Today's target was the DUF4157 domain-containing protein from Actinomycetes, and the sequence we worked with may be one domain of it. Target: MTAAQRLRQAANLINGSTVLGVAVAVAARTRLSSGPRGLILAAGYRWRLPFARAFTLGNVVLCRGPAHDLLSLPALLGHEERHCTQYAWCLGVPFIPLYLAAAGWSVLRTGNPGTANIFERHAGLAAGGYPSGESLASRGWS

The binder was a 91-residue minibinder. Starting design: PPSPEEREAIYDEIARRAAEGAEESLRNAIEANERLFEAFAEEEEAAEEGDEEELEEVEEEILALRAEVFENMLNYMKNYRILFRVFLLRQ

A model of the two together, with the target as the first chain:
């Protein structure tokens, strides 16, 4: 584990976002396990919202399937891991309203909450399942 | 007054104990969460049998286990605060 990954882990624990992630994980009856690079995995997420296959709160990555499925998808895990880094940059929970503002801007610009969202673009649009500008331009609408 | 070498050894020991405490706290939180899944299975069995006394007892156990997860997460955070404090004092 790199020094930056250790710092991210410590930052998200101290700023409270990881504790919030565990609170949601326990409330949603998910199974916790230790993930790579200081991540905590919360498997079996059953609530309707968010409408995502996986999502991130601090260093906690919550997913709808078992943890093994998430670990077998390194692109998706890496996308969520970059959101863990964004939590640290934004000092924890303040990331959430900033993300929602960026999502709202993206909807206004493109009709999709991720395509022009700076946080989703930084995390990797294709890895997160969002349409990218290049993909849309080069291949049409698939 | 302690020598620089003695002071450094004291800081090393405090940091070592806090790091070990943090690892133990996270492990304990994950283990308590695993016990929650056993309690969820007991809850389901009690509900199927209609045993309201057992169901109430299991629900109290679930509440206690959830509290145990959070207590260990708070201890996890407290140990990281100690590590940060030691870092500041060594500057």
């Amino acid at each position: 584990m790199t020094a930056a990954q250790r710092l991210r882990q410590a930052a998200n624990l101290i700023n409270g976002s990881t504790v919030l992630g565990v609170a949601v994980a326990v409330a949603a009856r998910t199974r916790l396990s230790s993930g790579p690079r200081g991540l905590i995995l919360a498997a079996g997420y059953r609530w309707r919202l968010p409408f995502a296959r996986a999502f991130t709160l601090g260093n906690v990555v919550l997913c709808r399937g078992p943890a093994h499925d998430l670990l077998s998808l390194p692109a998706l895990l890496g996308h969520e891991e970059r959101h863990c880094t964004q939590y640290a940059w934004c000092l924890g929970v303040p990331f959430i309203p900033l993300y929602l503002a960026a999502a709202g801007w993206s909807v206004l610009r493109t009709g999709n909450p991720g395509t022009a969202n700076i946080f989703e673009r930084h995390a990797g649009l294709a890895a997160g399942g969002y349409p990218s500008g290049e993909s849309l331009a080069s291949r049409g609408w698939s | 007054p302690p020598s620089p070498e003695e002071r450094e050894a004291i800081y090393d020991e405090i940091a070592r104990r806090a790091a070990e405490g943090a690892e133990e706290s996270l492990r304990n939180a994950i283990e308590a969460n695993e016990r929650l899944f056993e309690a969820f299975a007991e809850e389901e069995e009690a509900a199927e049998e209609g045993d309201e006394e057992e169901l109430e007892e299991v629900e109290e156990e679930i509440l206690a286990l959830r509290a145990e997860v959070f207590e260990n997460m708070l201890n996890y955070m407290k140990n990281y605060r100690i590590l940060f404090r030691v870092f500041l004092l060594r500057q």

Two of the binder's helices met the target. The first lay near a loop and strand, target residues Arg29 to Ser34. There, binder Ile30 packed against Leu32, Ser33 and Ser34, Asn33 hydrogen-bonded to the backbone of Thr30 and Leu32, Phe37 covered Thr30 and its arginine neighbors, and Glu43 formed a salt bridge with Arg29. The second helix ran beside target helices, with Val69, Phe70, Met73, Tyr76, Met77 and Tyr80 resting on a mostly greasy surface from Ala10 to Val26. Every structure and every binding outcome I describe was computed, not measured, so experiments might tell a different story. Each mutant was built on the best design so far, which I'll call the incumbent.

The first mutant carried arginine 66 to tyrosine. In the incumbent, Arg66 hydrogen-bonded to the backbone of target Val26 and packed on that residue, but its positive charge sat close to target Arg29. The mutant was predicted to bind about as tightly as before, and the incumbent stayed. Tyr66 still packed on Val26, while the hydrogen bond was gone and binder Val69 lost its contact there. Perhaps relief from the like charge offset those losses.

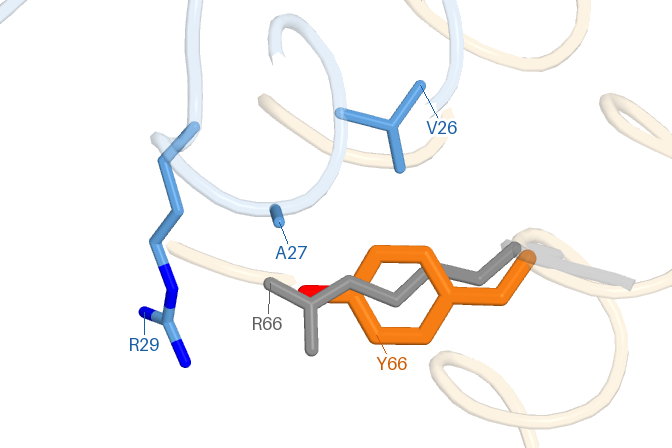
Close-up of arginine 66 to tyrosine, with the old side chain in gray, the new one in orange, and target Val26, Ala27 and Arg29 in blue. Here and below, any dashes link polar atoms that lie close in one sampled model; the discussion ignores those that don't recur across predictions.

Next came isoleucine 30 to threonine, at the spot where Ile30 packed on target Leu32, Ser33 and Ser34. This mutant was predicted to bind far more weakly, so the mutation was dropped. Thr30 kept only the Leu32 contact. Threonine is smaller and more polar than isoleucine, which probably left this patch poorly covered.

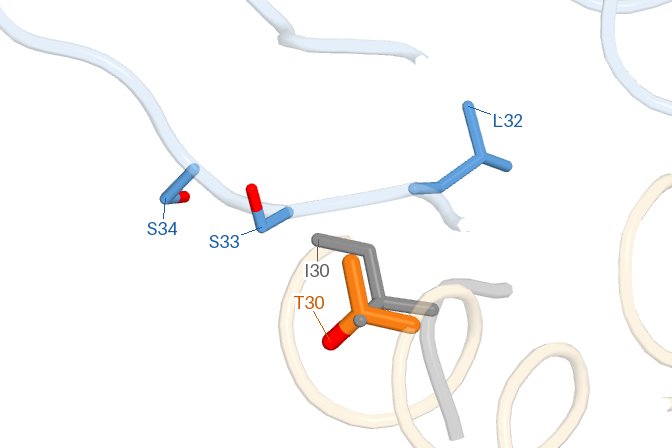
Close-up of isoleucine 30 to threonine, with target Leu32, Ser33 and Ser34.

The third mutant combined leucine 26 to phenylalanine, phenylalanine 37 to valine and tyrosine 80 to lysine. Leu26 had only grazed target Ser34 and Ile40; Phe37 had covered Arg29, Thr30 and Arg31; Tyr80 had packed on Ala10 and Leu13. Together, the changes were expected to reduce affinity, and the incumbent held. Phe26 now made firm contact with Ser34 and Ile40, and Lys80 hydrogen-bonded to Gln9, but Val37 reached only Arg31. Valine's smaller size may have contributed, though the three mutations can't be separated.

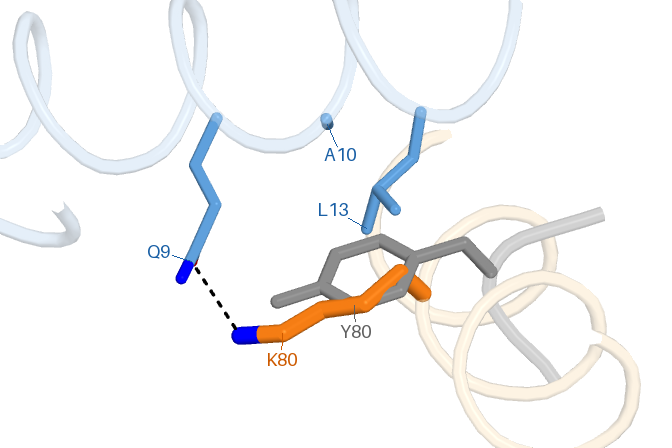
Close-up of tyrosine 80 to lysine, with target Gln9, Ala10 and Leu13.

Then a single mutation, valine 69 to serine. Val69 had packed on target Val26. The predicted loss of affinity was large, and valine stayed. Ser69 made only a marginal contact with Val26, and the neighboring Arg66 lost its backbone hydrogen bond. A small polar side chain was likely a poor partner for a greasy valine.

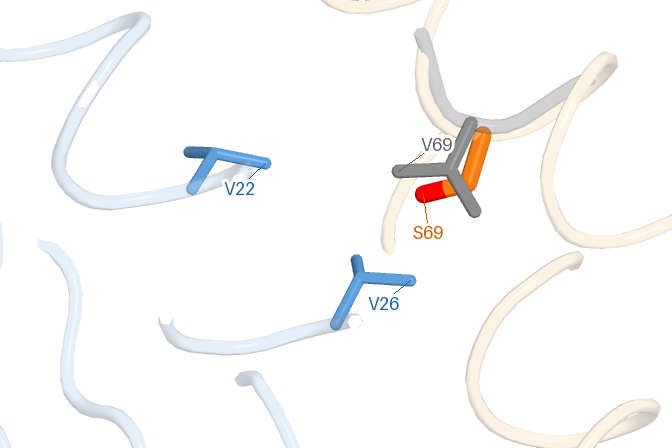
Close-up of valine 69 to serine, with target Val22 and Val26.

Position 30 came back with isoleucine 30 to alanine, again replacing the residue that covered Leu32, Ser33 and Ser34. This mutant, too, was predicted to bind much more weakly, and it was set aside. The model could not place it reliably, so there were no new contacts to read. Alanine's small size may have been the problem, as it may have been with threonine.

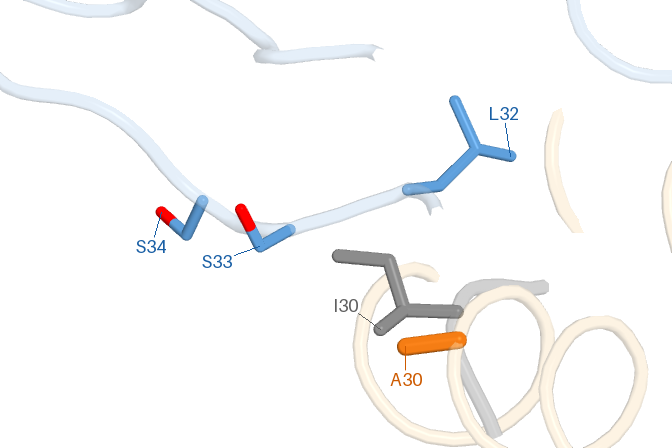
Close-up of isoleucine 30 to alanine, with target Leu32, Ser33 and Ser34.

The following mutant paired isoleucine 30 to methionine with arginine 66 to histidine and tyrosine 80 to arginine. The old residues covered the Leu32 to Ser34 patch, Val26, and the Ala10 and Leu13 pair, respectively. Affinity was expected to drop sharply, and none of the three was kept. Yet Met30 held all of isoleucine's contacts, His66 still packed on Val26, and Arg80 gained a hydrogen bond to Gln9 while keeping Leu13. Arg66's hydrogen bond and Val69's contact with Val26 were lost, but that hardly seems enough to explain so large a fall.

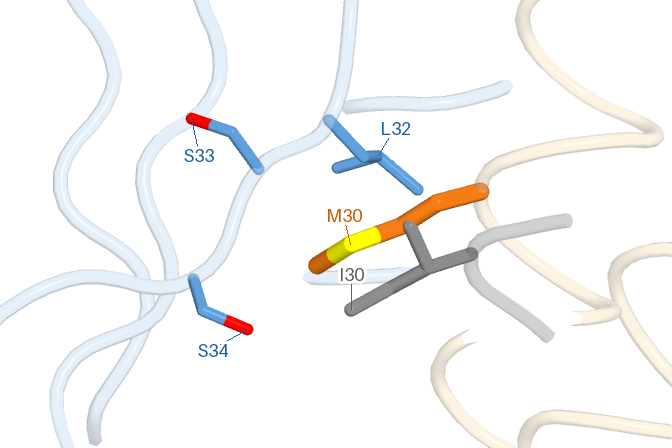
Close-up of isoleucine 30 to methionine, with target Leu32, Ser33 and Ser34.

Another triple followed: phenylalanine 37 to glutamate, glutamate 43 to alanine and tyrosine 80 to leucine. Phe37 had lain over Arg29, Thr30 and Arg31, Glu43 had held its salt bridge with Arg29, and Tyr80 had packed on Ala10 and Leu13. The mutant was predicted to bind far more weakly, leaving the incumbent in place. Its pose was too uncertain to interpret. Alanine cannot form a salt bridge, which may be part of the story.

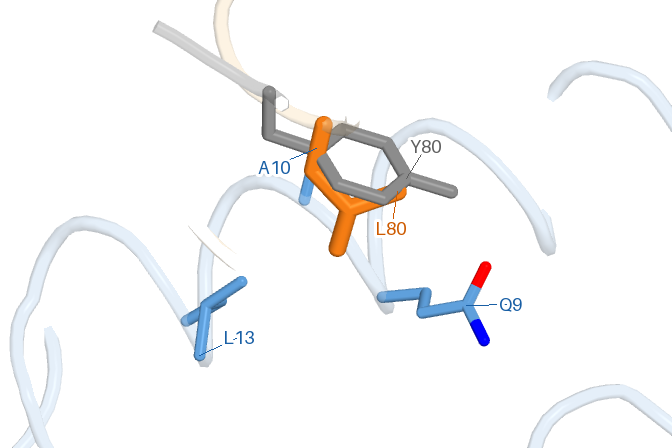
Close-up of tyrosine 80 to leucine, with target Gln9, Ala10 and Leu13.

We then had leucine 26 to phenylalanine, isoleucine 30 to glycine and leucine 36 to phenylalanine. Leu26 and Leu36 had made only slight contacts, with Ser34 and Ile40 and with Val26, while Ile30 had carried the Leu32 to Ser34 patch. A large loss of affinity was predicted, and the incumbent survived. No trustworthy pose emerged. Glycine has no side chain to cover that patch, a plausible contributor.

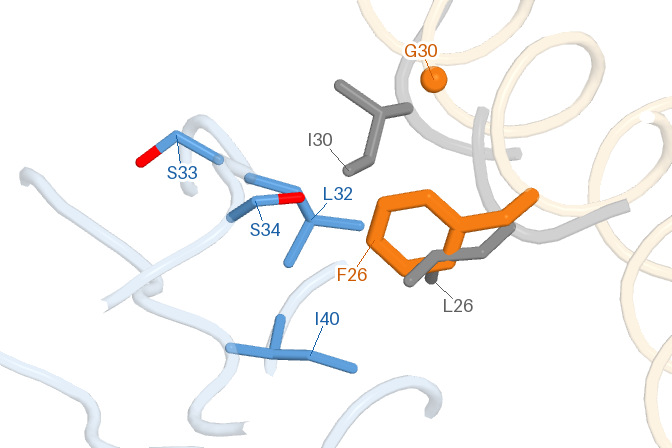
Close-up of leucine 26 to phenylalanine and isoleucine 30 to glycine, laid onto the earlier design's pose, with target Leu32, Ser33, Ser34 and Ile40.

The next mutant held phenylalanine 37 to glutamate, tyrosine 76 to threonine and tyrosine 80 to asparagine. Phe37 touched Arg29 through Arg31, Tyr76 hydrogen-bonded to Gln9 and packed on Leu13, and Tyr80 packed on Ala10 and Leu13. Weaker binding was predicted, so the mutations were not carried on. Glu37 did form a salt bridge with Arg29, and binder Glu34 formed one with Arg31. Asn80 hydrogen-bonded to Leu13's backbone and packed on Ile14, but Thr76 only skimmed Leu13 and Val19. The new charge pairs apparently did not make up for the smaller side chains on the second helix.

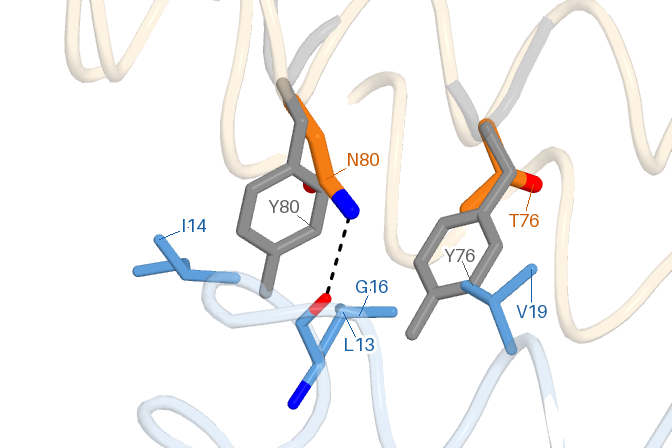
Close-up of tyrosine 80 to asparagine and tyrosine 76 to threonine, with the old binder laid onto the new pose and target Leu13, Ile14, Gly16 and Val19.

Isoleucine 30 to phenylalanine then arrived with methionine 73 to proline and tyrosine 76 to phenylalanine. Ile30 covered Leu32, Ser33 and Ser34, Met73 packed on Val22, and Tyr76 contacted Gln9 and Leu13. The mutant was expected to bind much more weakly, and the incumbent remained. Again the interface could not be modelled with confidence, so the contacts don't say which change mattered.

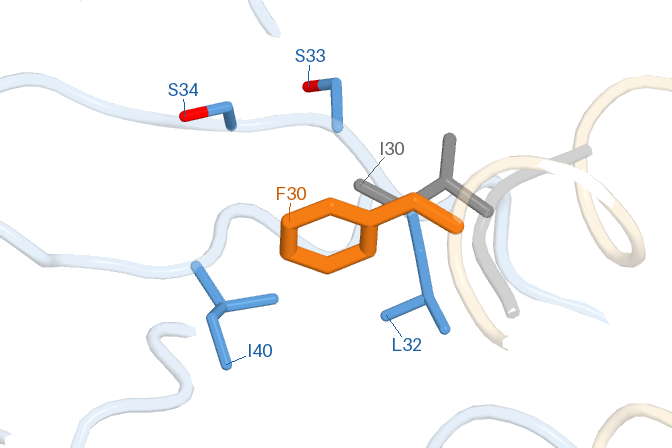
Close-up of isoleucine 30 to phenylalanine, with target Leu32, Ser33, Ser34 and Ile40.

Then methionine 77 to glutamine, alone. Met77 had packed on target Leu13. This mutant was predicted to bind more tightly and became the new incumbent. Gln77 still packed on Leu13 and added a hydrogen bond to its backbone. A polar side chain that kept the packing probably gained something methionine could not offer.

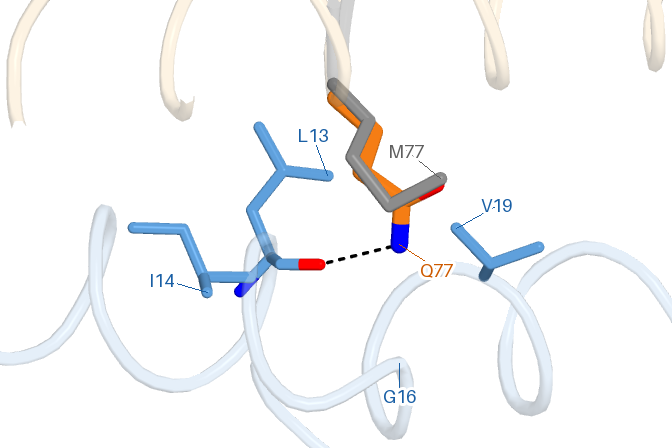
Close-up of methionine 77 to glutamine, with target Leu13, Ile14, Gly16 and Val19.

On that background came isoleucine 30 to alanine, glutamate 43 to aspartate and tyrosine 80 to phenylalanine. Ile30 and Glu43 kept their earlier roles, and Tyr80 now hydrogen-bonded to Gln9 as well as packing on Ala10 and Leu13. Affinity was predicted to fall steeply, and the glutamine 77 design stayed ahead. The new side chains had no dependable placement. Alanine 30 had been predicted to be very costly alone, so it may account for much of this.

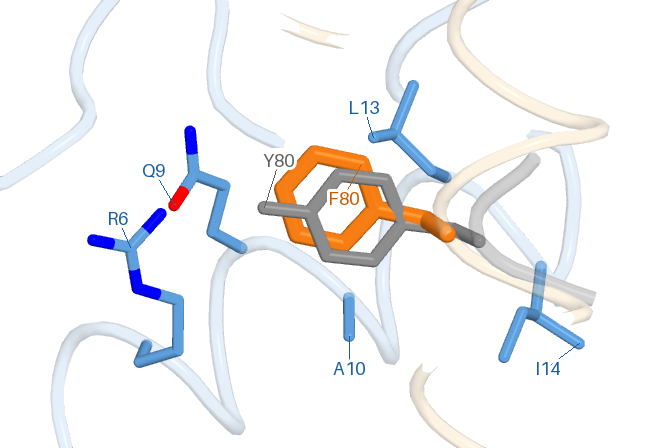
Close-up of tyrosine 80 to phenylalanine, with target Arg6, Gln9, Ala10, Leu13 and Ile14.

The next mutant brought phenylalanine 37 to glutamine, tyrosine 76 to glutamate and arginine 81 to glutamine. Phe37 packed on Thr30 and Arg31, Tyr76 hydrogen-bonded to Gln9 and packed on Leu13, and Arg81 packed on Ile14. The trio was expected to enhance affinity, and all three were carried forward. Gln37 hydrogen-bonded to Thr30's backbone and kept Arg31. Glu76 kept only Leu13, and Gln81 barely met Ile14. The new bond at 37 is a likely contributor, but nothing isolated it.

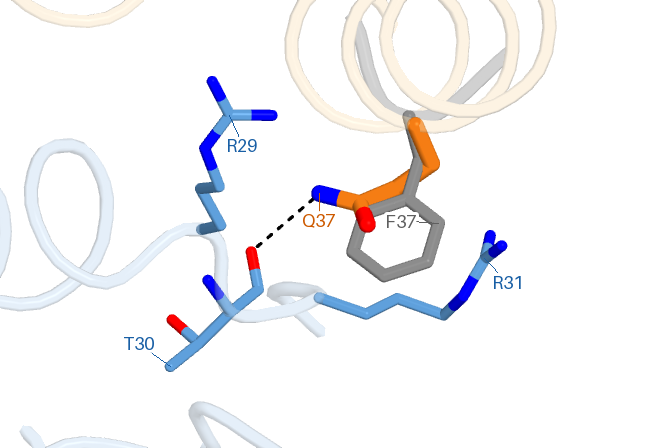
Close-up of phenylalanine 37 to glutamine, with target Arg29, Thr30 and Arg31.

Leucine 26 to tryptophan, asparagine 33 to glutamine and methionine 73 to tryptophan followed. Leu26 packed on Ile40, Asn33 hydrogen-bonded to the backbone of Thr30 and Leu32, and Met73 packed on Val22. Much weaker binding was predicted, and the incumbent stood. No reliable pose was found; two bulky tryptophans may simply have been too large.

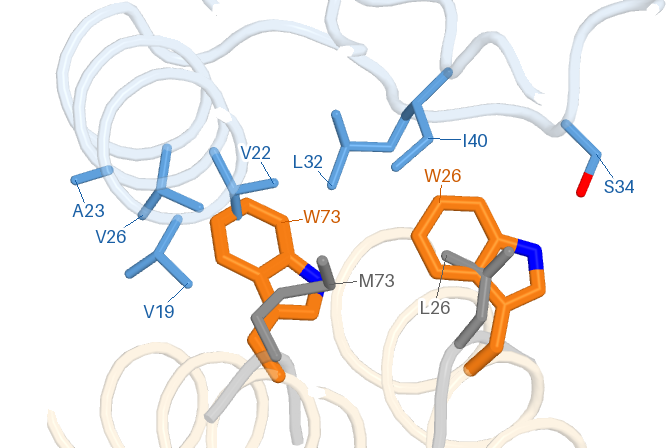
Close-up of methionine 73 to tryptophan and leucine 26 to tryptophan, laid onto the earlier design's pose, with target Val19, Val22, Ala23, Val26, Leu32, Ser34 and Ile40.

Asparagine 33 to glutamate came with arginine 66 to leucine and methionine 73 to isoleucine. The old residues bonded to the Thr30 and Leu32 backbone, bonded to and packed on Val26, and packed on Val22. The mutant was predicted to bind far more weakly and was discarded. Glu33 kept Leu32 but lost Thr30, Leu66 hardly met Val26, and Ile73 held Val22. Elsewhere, Glu43 lost its salt bridge with Arg29. Leucine's side chain cannot hydrogen-bond, which may explain part of the loss.

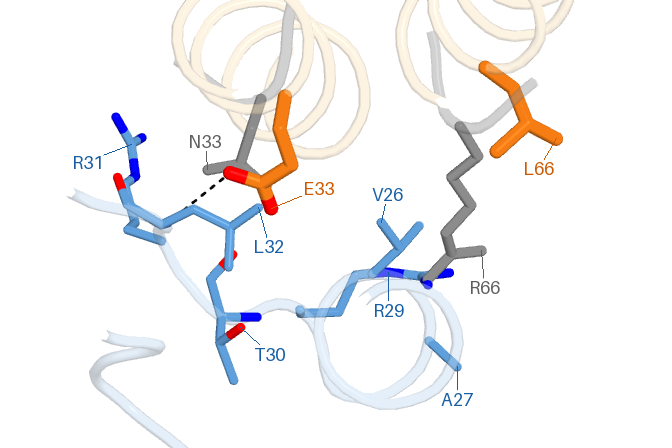
Close-up of asparagine 33 to glutamate and arginine 66 to leucine, with target Val26, Ala27, Arg29, Thr30, Arg31 and Leu32.

Phenylalanine 70 to isoleucine was then joined by glutamate 71 to aspartate and glutamine 81 to arginine. Phe70 packed on Val19 and Ala23, Glu71 had no steady contact, and Gln81 only brushed Ile14. This mutant was predicted to bind more tightly, and its mutations were adopted. Ile70 packed on Val22 and Ala23, Asp71 still touched nothing steadily, and Arg81 packed on Ile14 and hydrogen-bonded to its backbone. Arginine's longer side chain may have helped, though the three changes came together.

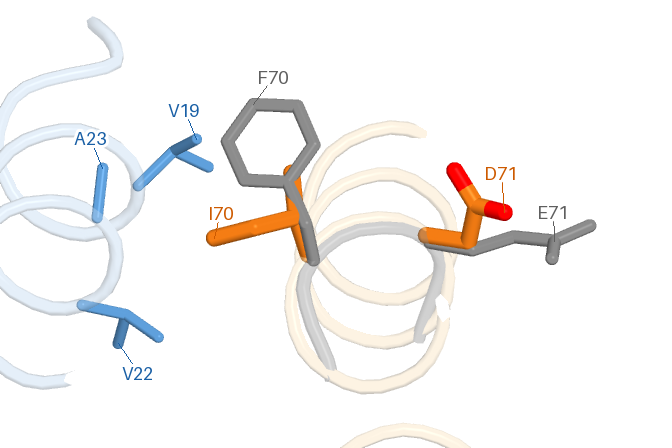
Close-up of phenylalanine 70 to isoleucine and glutamate 71 to aspartate, with target Val19, Val22 and Ala23.

That last mutant was the overall best, predicted to bind far more tightly than the start. It differed by Gln37, Ile70, Asp71, Glu76 and Gln77; position 81 had returned to its original arginine. Final design: PPSPEEREAIYDEIARRAAEGAEESLRNAIEANERLQEAFAEEEEAAEEGDEEELEEVEEEILALRAEVIDNMLNEQKNYRILFRVFLLRQ

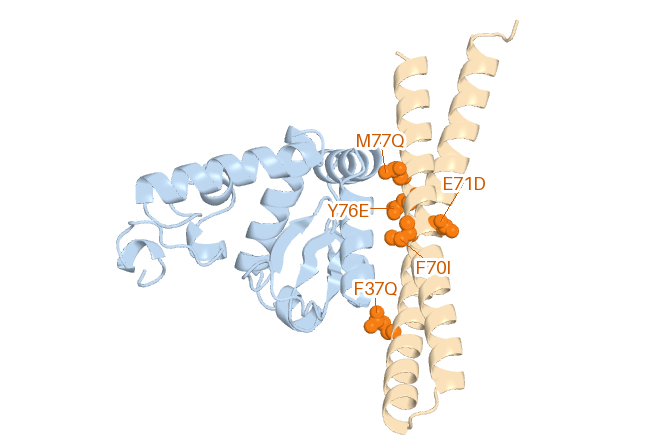
The whole final complex, with the target in pale blue, the binder in pale orange, and side chains that differ from the start as orange spheres.

So what did this target seem to want? The predictions favored an isoleucine at 30, facing Ser33 and Ser34: threonine and alanine each failed alone, while methionine, glycine and phenylalanine failed in company. They favored greasy Val69 against Val26, where serine was costly. At 77, glutamine's mix of packing and hydrogen bonding to Leu13 was the clearest gain. Position 66 tolerated tyrosine, so its arginine looked useful but not essential.

Other lessons are softer, because mutations came together. Glutamine at 37 suited the Thr30 and Arg31 edge in a winning set, whereas valine and glutamate sat in losing ones. Asn33, Glu43, Met73 and Tyr80 were best left alone, since every replacement tried there came in a losing combination. Isoleucine 70, glutamate 76 and arginine 81 belonged to winning sets, without proof of their separate worth. The predictions advise against shrinking or polarizing the side chains at 30 and 69, and they suggest caution about giving up the polar contacts with the Arg29 to Leu32 stretch.